Interviewer: The target is the bacterial regulatory protein RecX.

Target sequence: MSASYPRKPRPPLDAARLNELAIAYVGRFATSRSKLISYLKRKLHERGWDGDGEPPLDALADRLVELGYIDDRAYALSKARSLTGRGYGGRRIRQALSLAGIAEEEAGEARELVEAEAVESALRFARRRSIGPFASVRPDPRRREREMAAMIRAGHGYGVARAIIDLNPGENPDFEALAKLR

Starting binder: MSSSSSREELERFMRYIMKLLEKKLGKNPKLGKKVKKKFREALNDEAVVDPFLELAFDIEEAD

Structure prediction before any mutation:
């Protein structure tokens, strides 16, 4: 019978094993300092700790930052670029950076990108959803409300969303005019 | 200048959002009072519109 056999207990983590997990993790995933520490804490909870003193999570993460394997500023910028490219607005991107534990001082370039790309991101969302200039016909009031809610849910501001929704099918957007509304 | 039509449209949309939240706010009267206060502030101050909508959709997305 090949029923589930008892698995051999894995030994508790020590500093060497923790370092191996950290190196493997940063080699597989673009990550933030906070996300690495969360991962290692989860592994410590699963396996236990058999090293000297407290697990050296901060020292290990700091070393990986110093070596260039972790760069929260670059992570935040890359994440912001990815999400704006998918048509997400500022609220959604700020939520994503907050969940990744990005400190305020590490998020400045990402915030600047998000603001600079706000109009293009909203237009990308509108194109994907056939809204405003990308629609076949002007929406009736109920569809208009749903389109507005969808744009706000994606993280775009009311002023920009309304202006895009009010563009006629086939109309070329005026980026400078829209940028003043963001 | 926001015309009466533009103002009416904004109010209609914000009331639509309040309707979407009706059940969740009914289950949490304290939260409901907070959201209604923010809604009234947004009706009287255009700078509060985006903060109100952010609060509303954070609630709508939460379980």
């Amino acid at each position: 019978m090949s029923a589930s056999y008892p698995r051999k207990p894995r030994p508790p983590l020590d500093a060497a094993r923790l370092n191996e997990l950290a190196i493997a993790y940063v080699g597989r995933f673009a990550t933030s300092r906070s996300k690495l520490i969360s991962y290692l804490k989860r592994k410590l909870h699963e396996r236990g700790w058999d090293g000297d003193g407290e697990p050296p999570l901060d020292a290990l993460a700091d070393r990986l930052v110093e070596l260039g394997y972790i760069d929260d500023r670059a992570y935040a910028l890359s994440k912001a670029r990815s999400l704006t490219g998918r048509g997400y607005g500022g609220r959604r991107i700020r939520q994503a950076l907050s969940l990744a534990g990005i400190a305020e001082e590490e998020a400045g370039e990402a915030r600047e990108l998000v603001e600079a790309e706000a109009v293009e991101s909203a237009l990308r969302f509108a194109r994907r959803r056939s809204i405003g200039p990308f629609a076949s016909v002007r929406p009736d009031p109920r569809r208009r409300e749903r389109e507005m809610a969808a744009m706000i849910r994606a993280g775009h501001g009311y002023g920009v969303a309304r202006a895009i929704i009010d563009l006629n099918p086939g109309e070329n957007p005026d980026f400078e005019a829209l940028a003043k509304l963001r | 200048m926001s015309s009466s039509s533009s103002r009416e449209e904004l109010e209609r949309f914000m009331r639509y959002i309040m309707k979407l939240l009706e059940k969740k706010l009914g289950k949490n009267p304290k939260l409901g009072k907070k959201v209604k206060k923010k809604f009234r502030e947004a009706l009287n101050d255009e700078a509060v519109v985006d903060p109100f909508l952010e609060l509303a959709f954070d609630i709508e997305e939460a379980d």

Every structure and binding outcome here comes from prediction, and none from measurement. What does S6->E + E9->D do to the binder?

Designer: It is predicted to weaken binding. In the starting binder's first helix, S6 hydrogen-bonds to target R162, and E9 forms salt bridges with target R144 and R162. The variant cannot be placed reliably, so contacts offer no explanation. The starting design remains the incumbent.

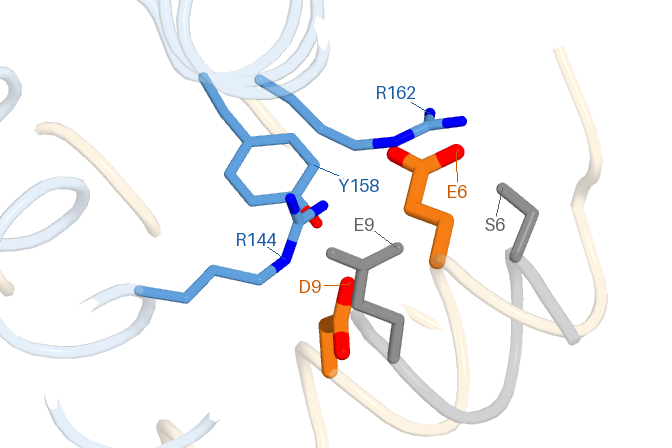
S6->E + E9->D overlaid on the earlier pose near target R144, Y158 and R162, with old side chains gray, new ones orange and target residues blue. Dashes in these pictures mark polar contacts in a single prediction; the text follows the consensus of the predictions, so the two can differ.

Interviewer: What about E9->D + E61->D?

Designer: The predicted effect is negative. Binder E61, in the third helix, pairs with target R91 and R92. Both substitutions keep the charge but shorten its reach, which might strain the salt bridges, though the variant's position is too uncertain to tell.

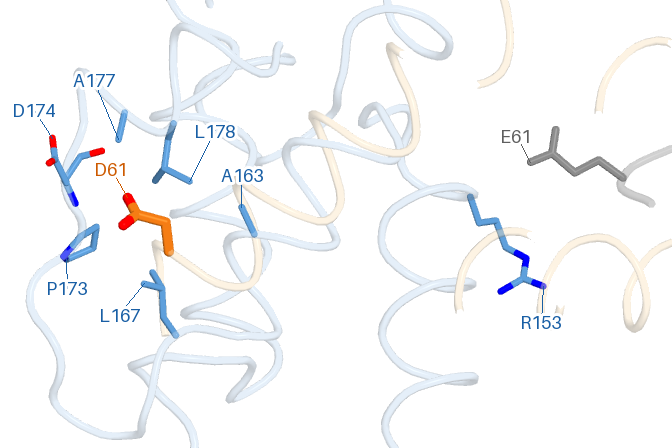
E61->D overlaid on the earlier pose, with target R153, A163, L167 and D174 among the residues drawn.

Interviewer: And L10->K + F13->M?

Designer: The calculation disfavors it. Binder L10 rests against target Y158, while F13 lies across target M148, A149, I152 and Y158. No dependable arrangement emerges, but adding a charge and removing a ring plausibly suits this hydrophobic patch poorly.

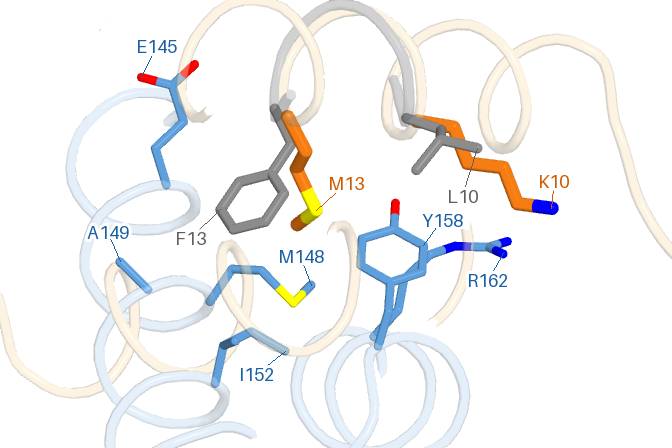
L10->K + F13->M overlaid on the earlier pose near target M148, A149, I152 and Y158.

Interviewer: How does D50->N + E60->L fare?

Designer: It is predicted to strengthen binding greatly, and becomes the incumbent. Binder N50 keeps the aspartate's hydrogen bond to the backbone of target Y158 and also touches target G157. L60 gives up a salt bridge with target R153 and makes no lasting contact. Binder E9 also no longer sits near the like charge of target D166. A neutral amide may be easier to bury against backbone, but the credit belongs to the pair.

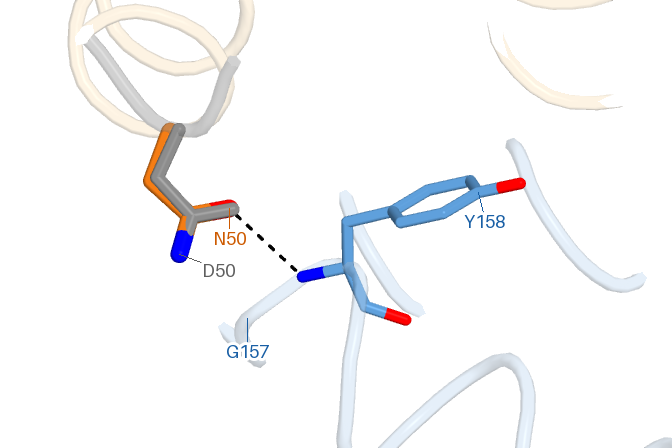
D50->N beside target G157 and Y158.

Interviewer: With those carried forward, what does E9->L + F57->T do?

Designer: It is predicted to be severely damaging. Leucine cannot make binder E9's salt bridges, and threonine is much smaller than F57, which covers target A149, I152 and R153. Either loss could matter, and there is no trustworthy complex to inspect.

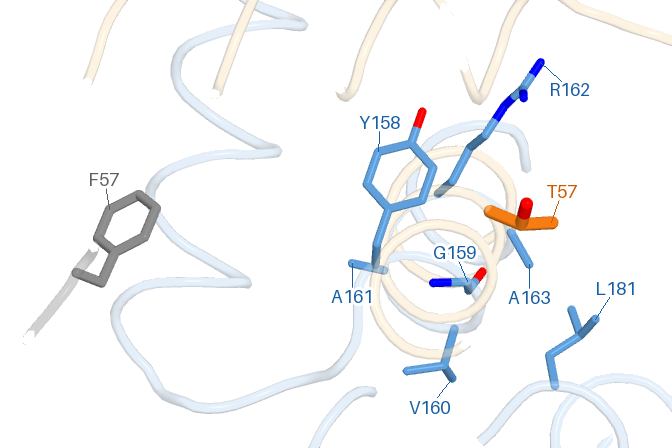
F57->T overlaid on the earlier pose, with target Y158, V160, R162 and L181 among the residues drawn.

Interviewer: What happens with E54->N + F57->I?

Designer: Predicted binding weakens. Binder E54 leans on target R91 and forms a salt bridge with R94. Asparagine stays against R91 and hydrogen-bonds to it, but loses that bridge. Binder I57 touches target R91, I152 and R153 but misses A149, so a branched side chain may fill this surface less well than a ring.

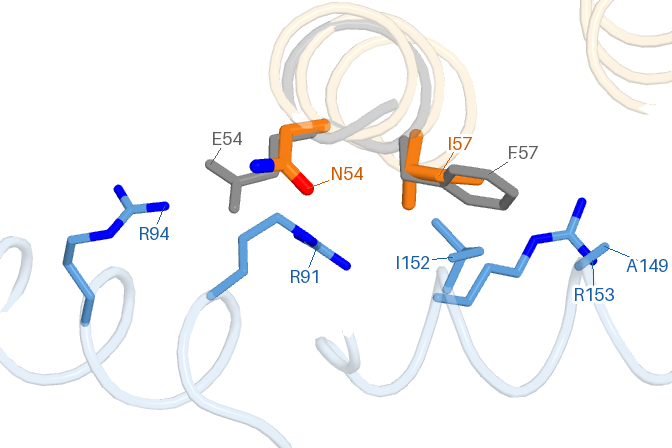
E54->N + F57->I among target R91, R94, A149, I152 and R153.

Interviewer: And S6->E + E9->K?

Designer: That is predicted to be tolerated, with little change, so the incumbent stays. Binder E6 replaces hydrogen bonds to target R162 with a salt bridge, but lies near the acidic target D166. K9 loses the arginine bridges and sits near the like charge of target R144, yet pairs with D166. On this surface of mixed charge, gains and losses seem to cancel.

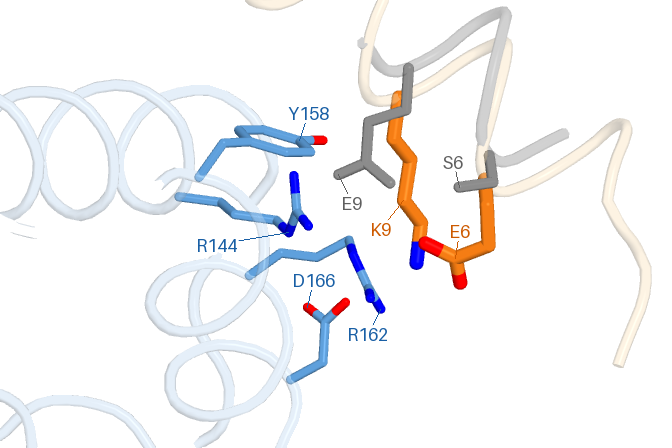
S6->E + E9->K near target R144, Y158, R162 and D166.

Interviewer: What does the calculation make of E54->G + F57->Q?

Designer: It strongly disfavors the pair. Binder G54 only grazes target R91 and has nothing to offer R94, while Q57 reaches target I152 and R153 but not A149. Binder V49 also loses target Y158, and E61 loses its bridge to R91. Glycine may loosen the helix while the missing ring lets it shift.

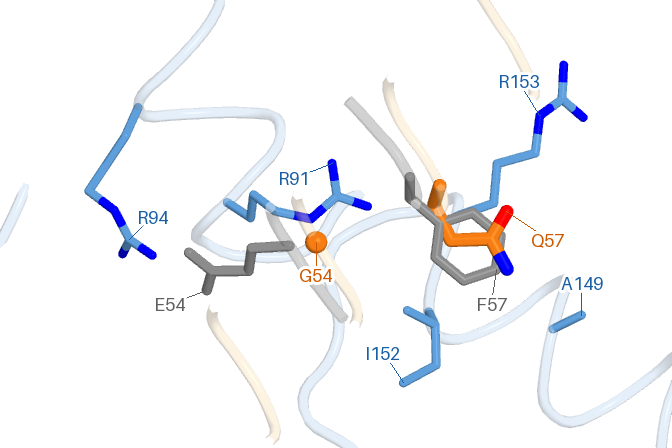
E54->G + F57->Q among target R91, R94, A149, I152 and R153.

Interviewer: How about L10->I + F57->N?

Designer: The predicted effect is strongly negative. The variant has no reliable placement, so I can only infer that a small polar residue substitutes poorly for binder F57. Reshaping L10, beside target Y158, could contribute too.

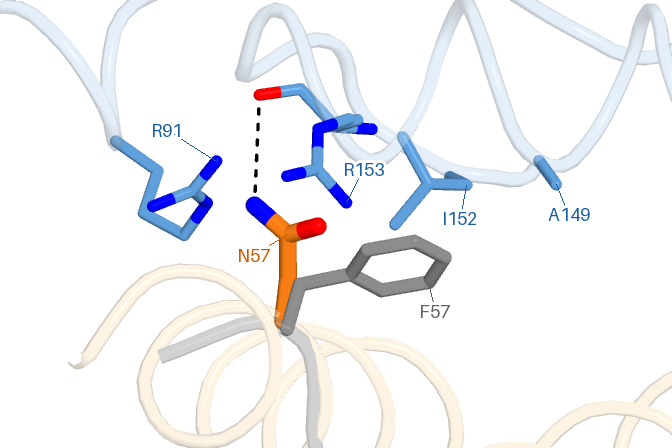
F57->N near target R91, A149, I152 and R153.

Interviewer: What does S6->E + E9->D do on the present incumbent?

Designer: Here it is predicted to be advantageous, and the variant takes over as incumbent. Binder E6 lies along target R162 and forms a salt bridge where serine offered hydrogen bonds. D9 keeps the bridges to target R144 and R162 and also nestles against R162, despite the nearby negative charge of D166. The closer fit around R162 may explain the gain. This same pair was disfavored before N50 and L60 were present, so its value depends on the background.

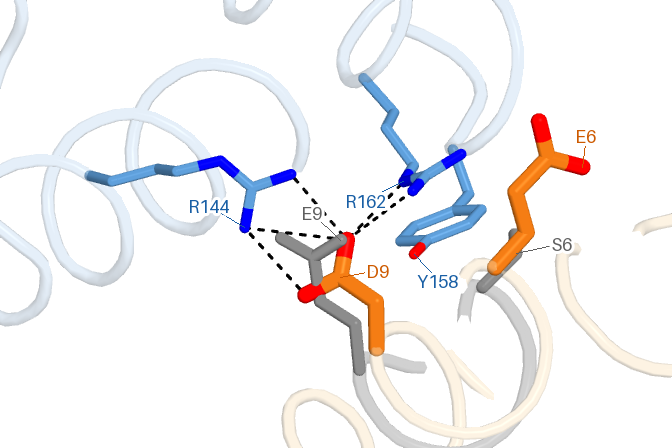
S6->E + E9->D near target R144, Y158 and R162.

Interviewer: Building on that, what about L10->I + D58->N?

Designer: It is predicted to weaken binding. Binder I10 still touches target Y158. D58 has a salt bridge with target R91 and a hydrogen bond to Q95, whereas asparagine only hydrogen-bonds to R91. The lost charge is a plausible cause, though isoleucine is not cleared.

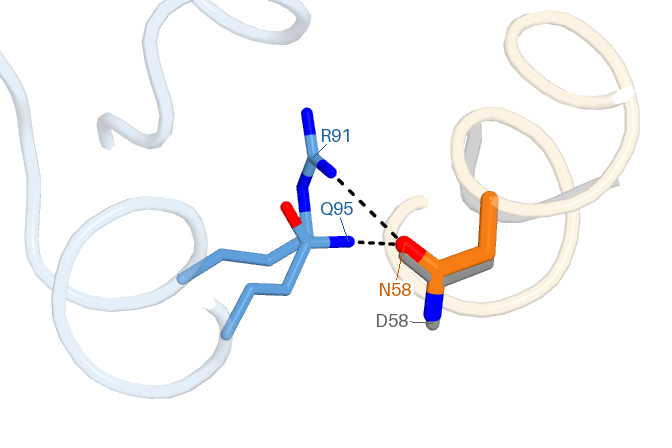
D58->N beside target R91 and Q95.

Interviewer: And E6->L + L53->I?

Designer: Predicted binding falls sharply. Binder L6 still lies against target R162 but cannot form the salt bridge. I53 touches target I152 and Y158 as leucine did, yet binder V49 loses Y158. Branching close to the backbone may disturb the fit, adding to the loss of charge.

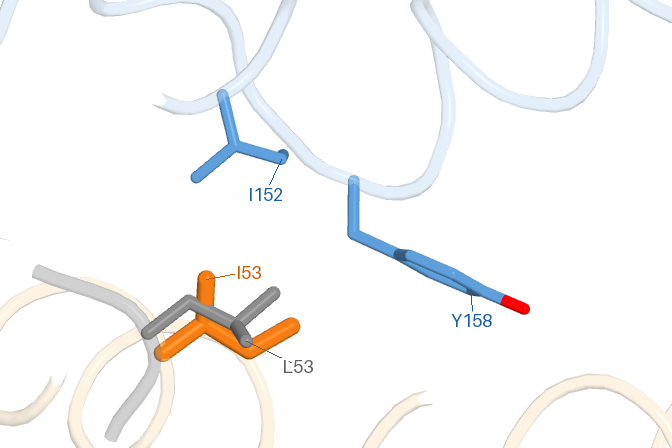
L53->I beside target I152 and Y158.

Interviewer: What comes of E54->A + A62->S?

Designer: The predicted effect is neutral, and the incumbent stays. Binder A54 still touches target R91 without the bridge to R94, and loop position 62 makes no lasting contact either way. That bridge therefore looks dispensable, which points toward F57 in the earlier rounds that changed both 54 and 57.

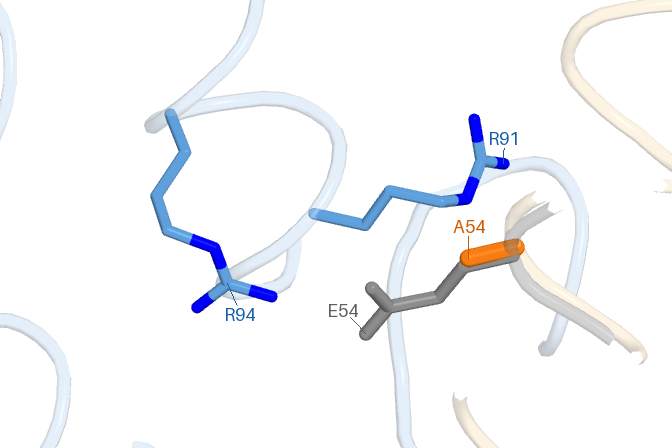
E54->A beside target R91 and R94.

Interviewer: How does D9->E + E61->N fare?

Designer: It is predicted to be very damaging. Binder E9 bridges to target R144 but loses R162, and E6 no longer lies snugly against R162. N61 trades the salt bridge with target R91 for a hydrogen bond to R153. Both ends of the interface seem to loosen, so neither substitution can be blamed alone.

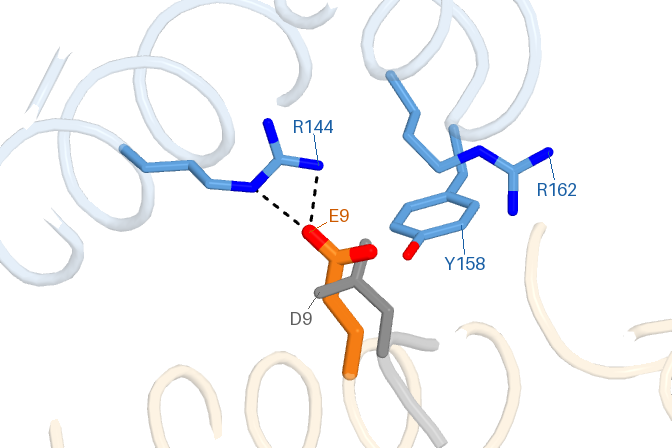
D9->E near target R144, Y158 and R162.

Interviewer: And S2->F + I59->V?

Designer: It is predicted to be tolerated, without displacing the incumbent. Binder F2 reaches target Y158, where serine had no stable contact, and position 59 stays out of the interface. The added contact brings no evident gain, perhaps because it comes from a flexible terminal loop.

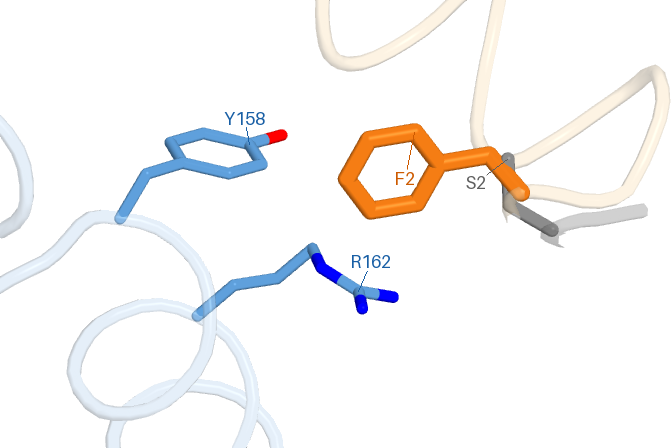
S2->F near target Y158 and R162.

Interviewer: Which design comes out best overall?

Designer: The one carrying S6->E + E9->D + D50->N + E60->L. It is predicted to bind far better than the start, with a confidently modelled interface.

Its sequence is: MSSSSEREDLERFMRYIMKLLEKKLGKNPKLGKKVKKKFREALNDEAVVNPFLELAFDILEAD

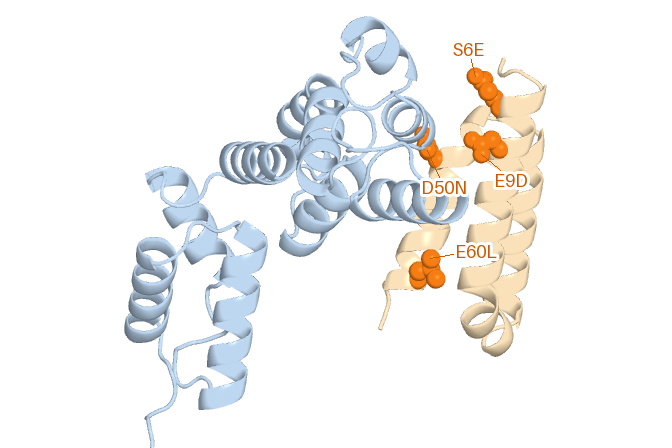
The whole final complex, with the target pale blue, the binder pale orange and side chains that differ from the start as orange spheres.

Interviewer: So what does this target want from a binder?

Designer: The predictions favor a hydrophobic center flanked by acids. Binder L10, F13, V49, L53 and F57 cover the patch formed by target M148, A149, I152 and Y158, with binder Y16 against target E145 alongside. They favor keeping the rings at 13 and 57 and the leucines at 10 and 53. Every variant replacing F57 is disfavored, though each carries a second substitution.

On one flank, binder E6 and D9 engage target R162, with D9 also reaching R144. Lysine at 9 is tolerated alongside E6, so an acid there is not essential. On the other flank, binder D58 and E61 pair with target R91, and variants neutralizing either are disfavored. Binder N50, against the target backbone at G157 and Y158, is favored together with L60.

Binder positions 2, 54, 59 and 62 accept some change. The calculations argue against smaller or polar residues in the center, removing the acids at 6, 58 and 61, and assuming that a substitution behaves alike in every background.